# Shaping a nanobody against a MoaD/ThiS family protein

Our starting design is a nanobody set against a MoaD/ThiS family protein from a Dehalococcoidia bacterium.

Starting nanobody: QVQLQESGGGLVQAGGSLRLSCAASGRTFIIRMMGWFRQAPGKEREFVAAVRLKTGRTYNADSVKGRFTISRDNAKNTVSLQMNSLKPEDTAVYYCAASRSQLPYPDFFAYWGQGTQVTVSS

Target: MLNAACVDSEGLVEKNVKVKLPLLLRKFAGGQEVVEVAGYDITECLGNLTAQFPGLRRWLFTKQGEVATYVRLFINRRQASVDAELKDGDELLILIAVSGG

Structure prediction before any mutation:
Amino acid sequence: MLNAACVDSEGLVEKNVKVKLPLLLRKFAGGQEVVEVAGYDITECLGNLTAQFPGLRRWLFTKQGEVATYVRLFINRRQASVDAELKDGDELLILIAVSGG
Amino acid sequence: QVQLQESGGGLVQAGGSLRLSCAASGRTFIIRMMGWFRQAPGKEREFVAAVRLKTGRTYNADSVKGRFTISRDNAKNTVSLQMNSLKPEDTAVYYCAASRSQLPYPDFFAYWGQGTQVTVSS
Repeated sequence: MLNAACVDSEGLVEKNVKVKLPLLLRKFAGGQEVVEVAGYDITECLGNLTAQFPGLRRWLFTKQGEVATYVRLFINRRQASVDAELKDGDELLILIAVSGG
Repeated sequence: QVQLQESGGGLVQAGGSLRLSCAASGRTFIIRMMGWFRQAPGKEREFVAAVRLKTGRTYNADSVKGRFTISRDNAKNTVSLQMNSLKPEDTAVYYCAASRSQLPYPDFFAYWGQGTQVTVSS
């Protein structure tokens, strides 16, 4: 398993972020609603989250490793892209969009 | 289609250094991560190092940490692996690999070069 021990020192500083999981996914994180993880941006946060809780990986990512289209990501109640930078204390909300199909 | 071409392999004495290079061509705009894997005879292919192309963040296997450094040159669509303090155990075929994912999971690497032999003599 890869780890994130190497960090680009040229201004990339990891932040501690609270990740709020949708109800359906909490069983893969020990039943936790909120998990604290580190990351410079949402991508690293999701990587660290799924490294800690491997069962989340197949729900959040396609087989090619892209974020699944039914996943919605919010920072502090605003929808965000996987490239969005994080601040210490940010809350990342992960939602699963339910479609009629 | 993405094509990867390695260069820089060869024979080197223990304690020496070698620099591998990998050039990406084709539809390179879809690639988010590039890295290196290696496979010694009779062993499974193992991850060595990777770099996230957008941010420059690097990832290294514990077995090479402190000795190998991966770097990128986005203008040339290349990554390099500087290998210092080489040991006979580093002898392997080294493969350049690329992924459409920004996550460093080995099974997300979908594009592969042909490999270049690195041999470290004692």

The binder's CDR2 loop faces an acidic patch, with R52, K54 and R57 forming salt bridges to target D41, D83 and E44. Its CDR3 loop lies across target helix residues T43, G47 and R57 and the loop from F61 to E66. Numbering is sequential along each chain, with no antibody scheme, and both chains have an R57.

All structures and binding effects here are computed rather than measured, so they may be mistaken. Each step mutates the reference, meaning the best binder so far, and is compared with it.

## CDR3 and the target's F61 to E66 loop

Step 1. What happens with R to D at position 100?

Prediction: The modelled interface deteriorates sharply. Binder R100 forms a salt bridge with target E66, whereas the mutant cannot be placed reliably. The reversed charge probably turns attraction into repulsion.

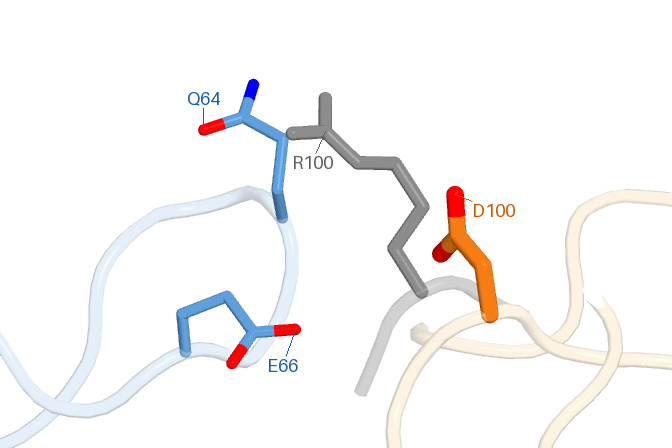
R to D at position 100 near target Q64 and E66, with the old side chain gray, the new one orange and target residues blue. Dashes in these pictures mark polar contacts in a single prediction; the description keeps to bonds found in a majority of the models.

Step 2. What about Y to D at position 105 with F to Y at position 108?

Prediction: The pair performs about the same in silico, so the reference stays. Binder Y105 hydrogen-bonds to target G47, T50 and A51, while D105 only grazes target R57. Binder Y108 keeps the ring's contact with target Q64 and G65 and hydrogen-bonds to target R57. The mutations may offset each other, or both may matter little.

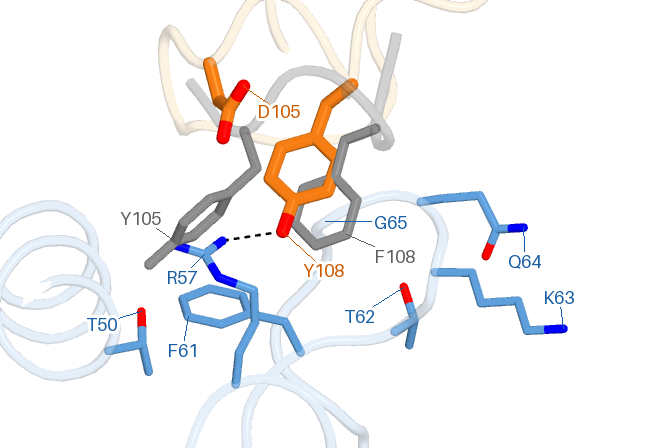
Y to D at position 105 and F to Y at position 108, with target T50, R57 and F61 through G65.

Step 3. How does F to R at position 108 fare?

Prediction: It is expected to be a much weaker binder. Binder F108 rests against target R57, K63, Q64 and G65, and with arginine no dependable arrangement emerges. A positive charge likely sits badly beside those basic residues.

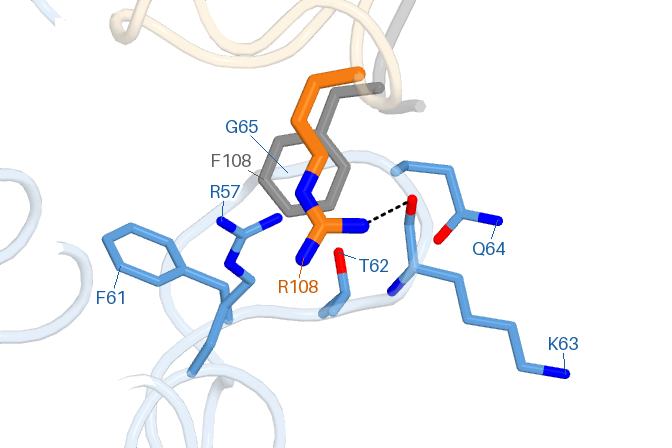
F to R at position 108, with target R57 and F61 through G65.

Step 4. And the opposite charge, F to D at position 108?

Prediction: This also underperforms badly in silico, with no trustworthy placement. Aspartate could complement target R57 or K63, but apparently cannot replace the ring's broad contact.

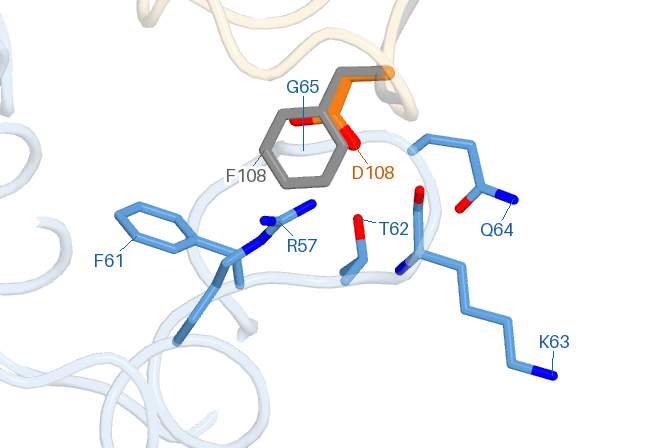
F to D at position 108, laid onto the earlier design's pose, with target R57 and F61 through G65.

## CDR2 and the helix-facing side of CDR3

Step 5. Does G to Y at position 56 make a difference?

Prediction: The modelled interface is essentially unchanged, and the mutation is not kept. Neither residue touches the target steadily, so the ring seems to have nothing to do. Binder R52 gains a hydrogen bond to target T43 without evident benefit.

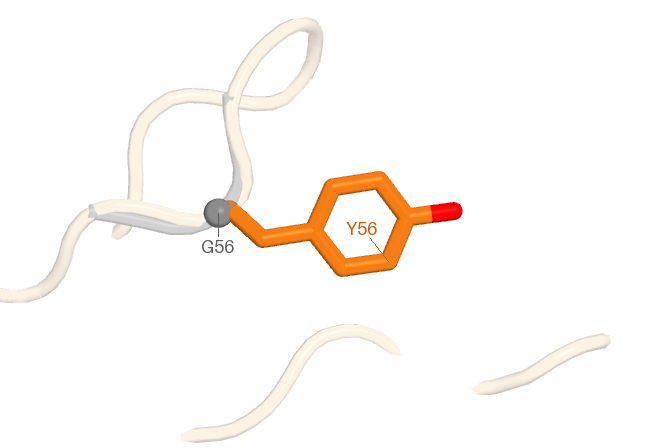
G to Y at position 56, with the old binder laid onto the new pose and no target residue close enough to draw.

Step 6. What follows from T to K at position 58 plus Y to W at position 105?

Prediction: The design is predicted to bind more tightly and becomes the reference. Binder K58 brushes target D8 and E10, where threonine has no steady contact. Binder W105 gives up tyrosine's hydrogen bonds and lies against target G47, T50 and R57, while binder R32 gains a salt bridge to target E66. A broad ring plausibly suits the helix surface that glycine leaves open, but neither mutation can be credited alone.

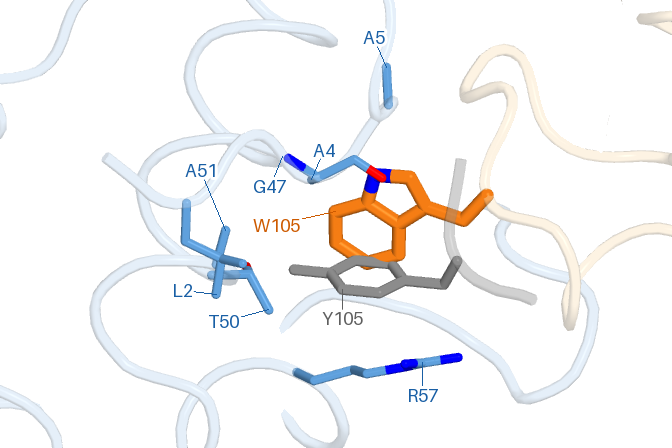
Y to W at position 105, with target residues including G47, T50, A51 and R57.

Step 7. What does one extra methylene do, with D to E at position 107?

Prediction: The modelled interface improves, and the mutation is carried forward. Binder E107 keeps the salt bridge to target R57 and also reaches target M1. Binder W105 gains M1 too, while leaving target T50. The longer acid may meet its partner more comfortably.

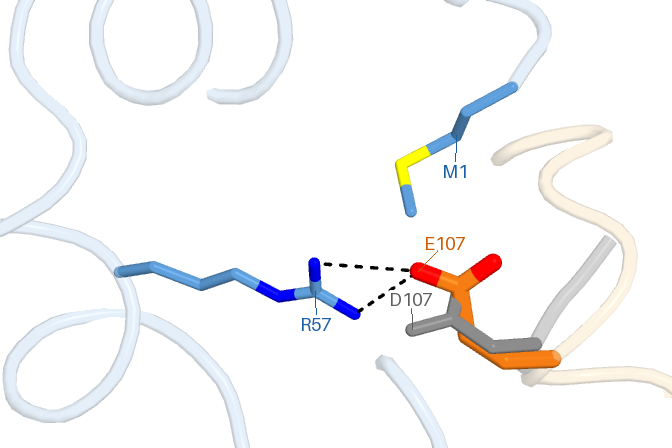
D to E at position 107, with target M1 and R57.

Step 8. On this reference, how does F to D at position 108 behave?

Prediction: It is predicted to bind more weakly. Binder D108 now forms a salt bridge with target R57 but gives up the ring's contact with target K63, Q64 and G65. Even with another new bridge, from binder K65 to target D8, charge pairing seems not to repay the lost packing.

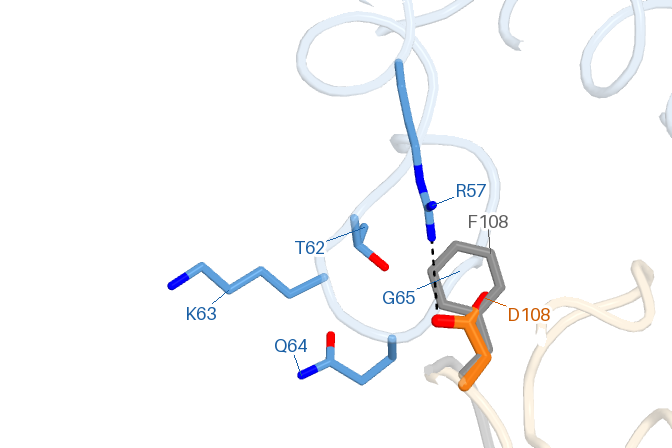
F to D at position 108, with target R57 and T62 through G65.

## Around the target's T43 helix and acidic patch

Step 9. What comes of L to S at position 103?

Prediction: A far weaker binder is expected. Binder L103 nestles against target T43, G47 and F61, while the serine variant finds no convincing fit. A small polar side chain probably leaves this largely nonpolar spot unfilled.

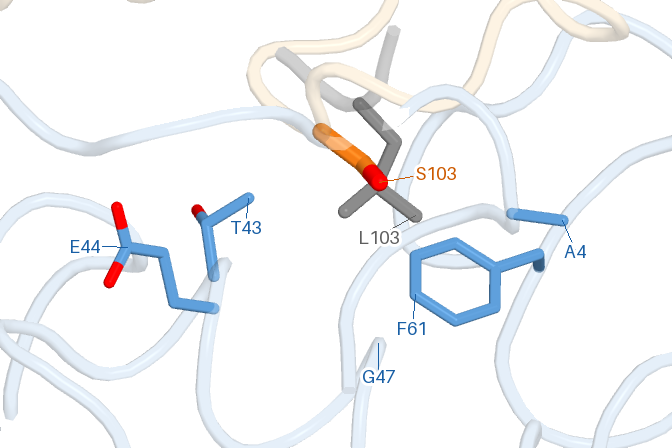
L to S at position 103, with target A4, T43, E44, G47 and F61.

Step 10. How about Y to T at position 59 with P to K at position 104?

Prediction: The modelled interface deteriorates severely, and the binder's position becomes uncertain. In the reference, binder Y59 hydrogen-bonds to target E44 and touches target A4 and C6, and binder P104 also meets A4. Lost reach, a looser CDR3 or both could be responsible.

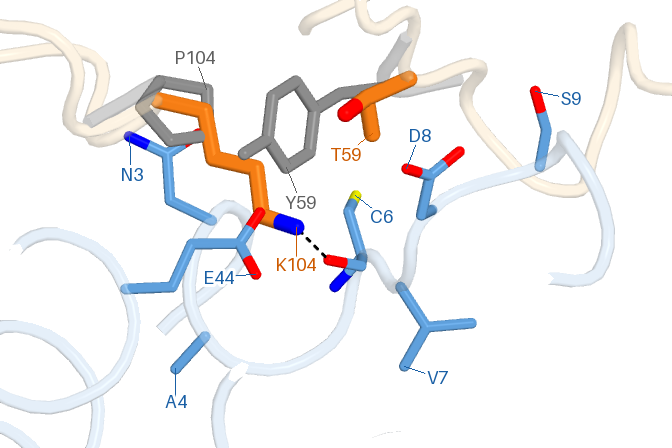
Y to T at position 59 and P to K at position 104, with target residues including A4, C6 and E44.

Step 11. What if R to G at position 57 accompanies K to R at position 58?

Prediction: The pair greatly underperforms in silico. Binder R57 lies along target L12 and Y40 and pairs with target E44, whereas glycine scarcely reaches Y40. Binder R58 replaces lysine's faint touch on target D8 with a salt bridge to target E10, which apparently cannot make up the loss.

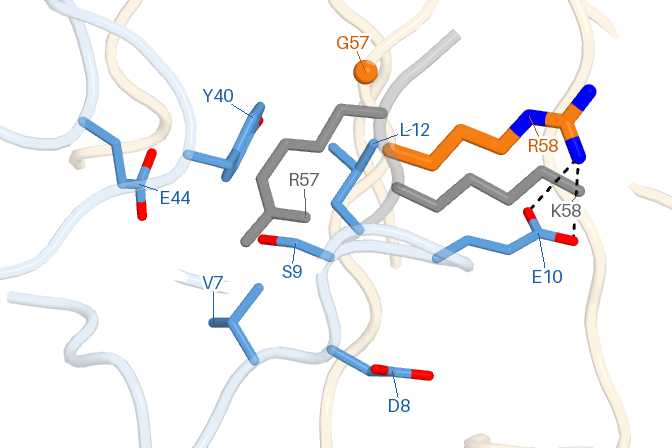
R to G at position 57 and K to R at position 58, with target residues including E10, L12, Y40 and E44.

## CDR3 between target G65 and T43

Step 12. Where do S to G at position 101 and P to N at position 104 leave us?

Prediction: Binding is expected to be about as strong, and the reference stands. Binder S101 hydrogen-bonds to the backbone of target G65, while glycine only skims that loop. Binder N104 trades proline's contact with target A4 for a glancing one with C6. Neither original contact appears indispensable.

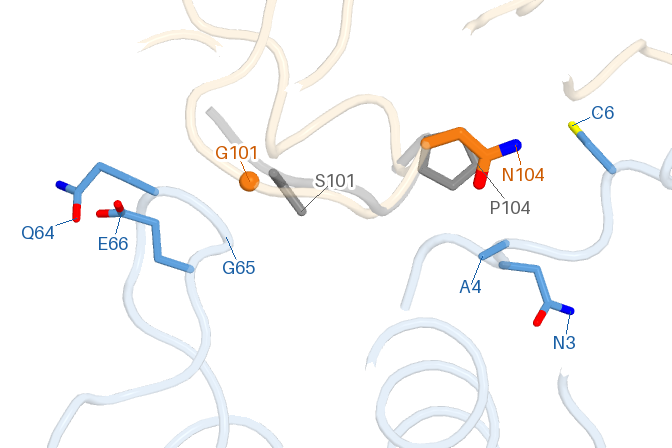
S to G at position 101 and P to N at position 104, with target N3, A4, C6 and Q64 through E66.

Step 13. What does S to I at position 101 bring?

Prediction: The mutant underperforms in silico. Isoleucine still touches target G65 but loses serine's hydrogen bond, and the salt bridges from binder R32 to target E66 and binder R52 to target E44 disappear. Since glycine is tolerated in step 12, bulk is a likelier cause than the missing hydroxyl.

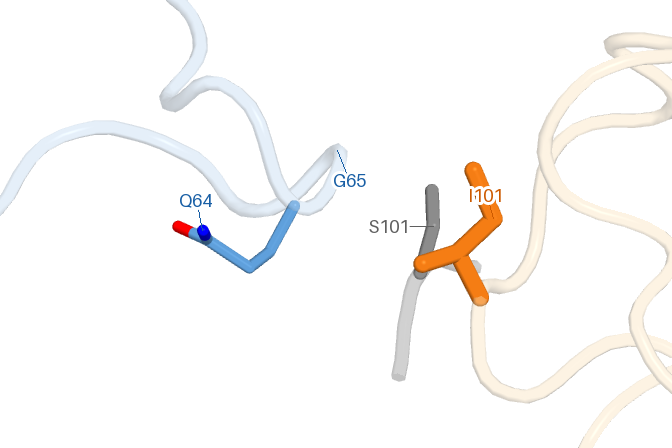
S to I at position 101, with target Q64 and G65.

Step 14. What results from G to S at position 56 with L to R at position 103?

Prediction: The design is predicted to bind far more weakly, with no reliable arrangement. Binder position 56 has no steady contact and tolerates tyrosine, so suspicion falls on putting a charge where leucine meets target T43, G47 and F61. This step does not isolate that effect.

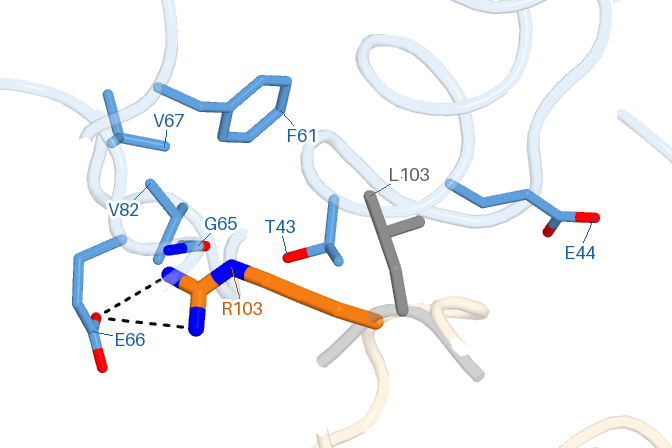
L to R at position 103, with target residues including T43, F61, V67 and V82.

Step 15. How does Q to L at position 102 turn out?

Prediction: It outperforms the reference in silico and replaces it. Leucine keeps glutamine's contact with target T43 and drops its hydrogen bond to target D83. A nonpolar side chain may suit threonine's methyl group, but salt bridges are also lost elsewhere, and the contacts do not explain the gain.

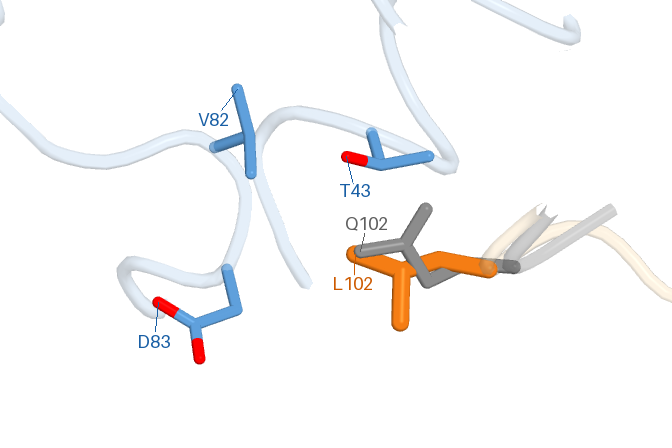
Q to L at position 102, with target T43, V82 and D83.

## The target's Q64 and Y40 flanks

Step 16. What is the effect of F to I at position 108?

Prediction: The modelled interface deteriorates. Isoleucine retains contact with target Q64 and G65 but loses target R57. Hydrophobicity alone seems insufficient, perhaps because an aromatic face pairs better with arginine's flat, charged end.

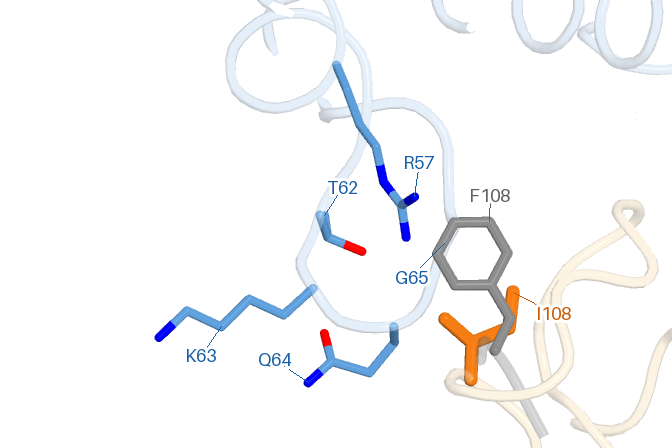
F to I at position 108, with target R57 and T62 through G65.

Step 17. What about R to T at position 57 with E to D at position 107?

Prediction: This is expected to be a weaker binder. Binder T57 still meets target L12 and Y40 but lacks arginine's salt bridges to target D41 and E44. Binder D107 keeps its bridge to target R57 but no longer lies against it. Both may contribute, as the second mutation undoes step 7.

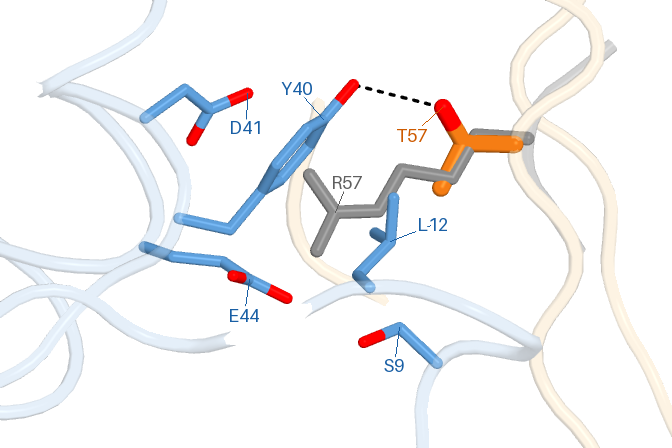
R to T at binder position 57, with target S9, L12, Y40, D41 and E44.

Step 18. How does the design respond to S to I at position 99?

Prediction: It underperforms heavily in silico. Binder S99 only brushes target Q64, yet the mutant has no credible placement. That faint contact does not explain the result; the branched side chain might distort CDR3.

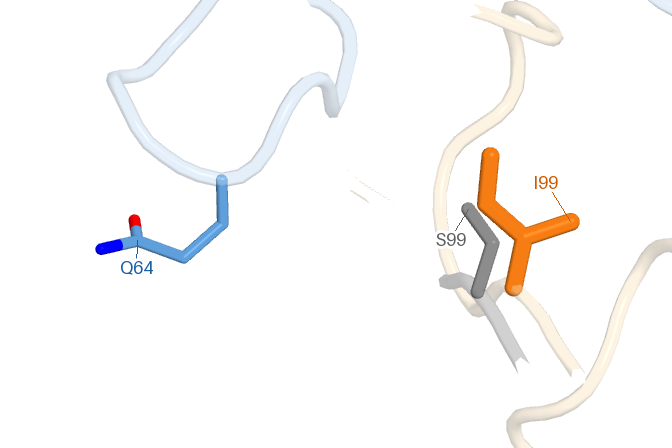
S to I at position 99, with target Q64.

Step 19. What happens with S to N at position 101?

Prediction: Much weaker binding is predicted. The hydrogen bond moves from the backbone of target G65 to that of Q64, and binder R100 stops resting against target Q64 and E66. As with isoleucine, a larger side chain seems to unsettle its neighbours.

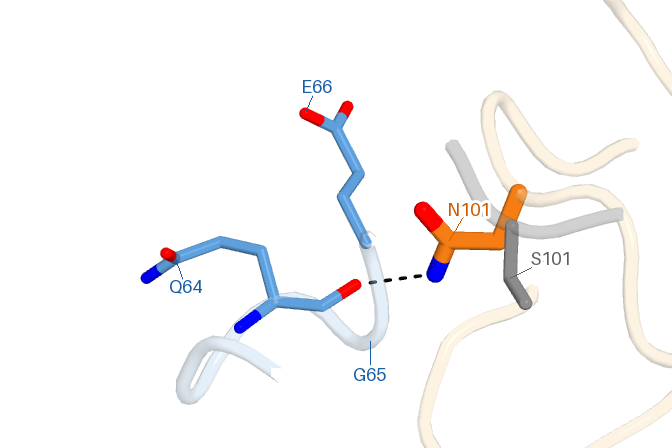
S to N at position 101, with target Q64, G65 and E66.

## The whole interface

The best design comes from step 15 and far outperforms the start in silico, although its modelled interface is only moderately certain. It carries T to K at position 58, Q to L at position 102, Y to W at position 105 and D to E at position 107.

Final nanobody: QVQLQESGGGLVQAGGSLRLSCAASGRTFIIRMMGWFRQAPGKEREFVAAVRLKTGRKYNADSVKGRFTISRDNAKNTVSLQMNSLKPEDTAVYYCAASRSLLPWPEFFAYWGQGTQVTVSS

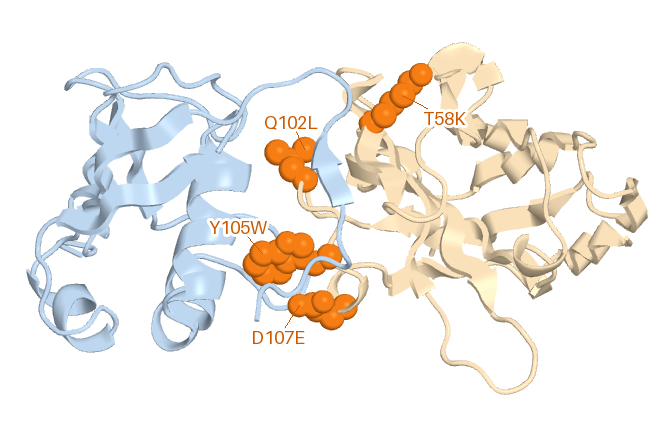
The final complex, with the target pale blue, the binder pale orange and side chains that differ from the start as orange spheres.

So what does this target want? The predictions favor a nonpolar CDR3 surface flanked by complementary charges. That surface uses binder L103 against target T43, G47 and F61, binder L102 beside target T43, and an aromatic ring at binder position 108 across target R57, Q64 and G65. Binder W105 and K58 are favored as a pair.

Among the charges, the predictions favor binder R100 facing target E66, binder E107 facing target R57 and, on evidence from paired mutations only, binder R57 facing target D41 and E44.

They also favor small residues at binder positions 99 and 101. They argue against an acid at 100, polar or charged residues at 103, and giving up the ring at 108, even in exchange for a salt bridge.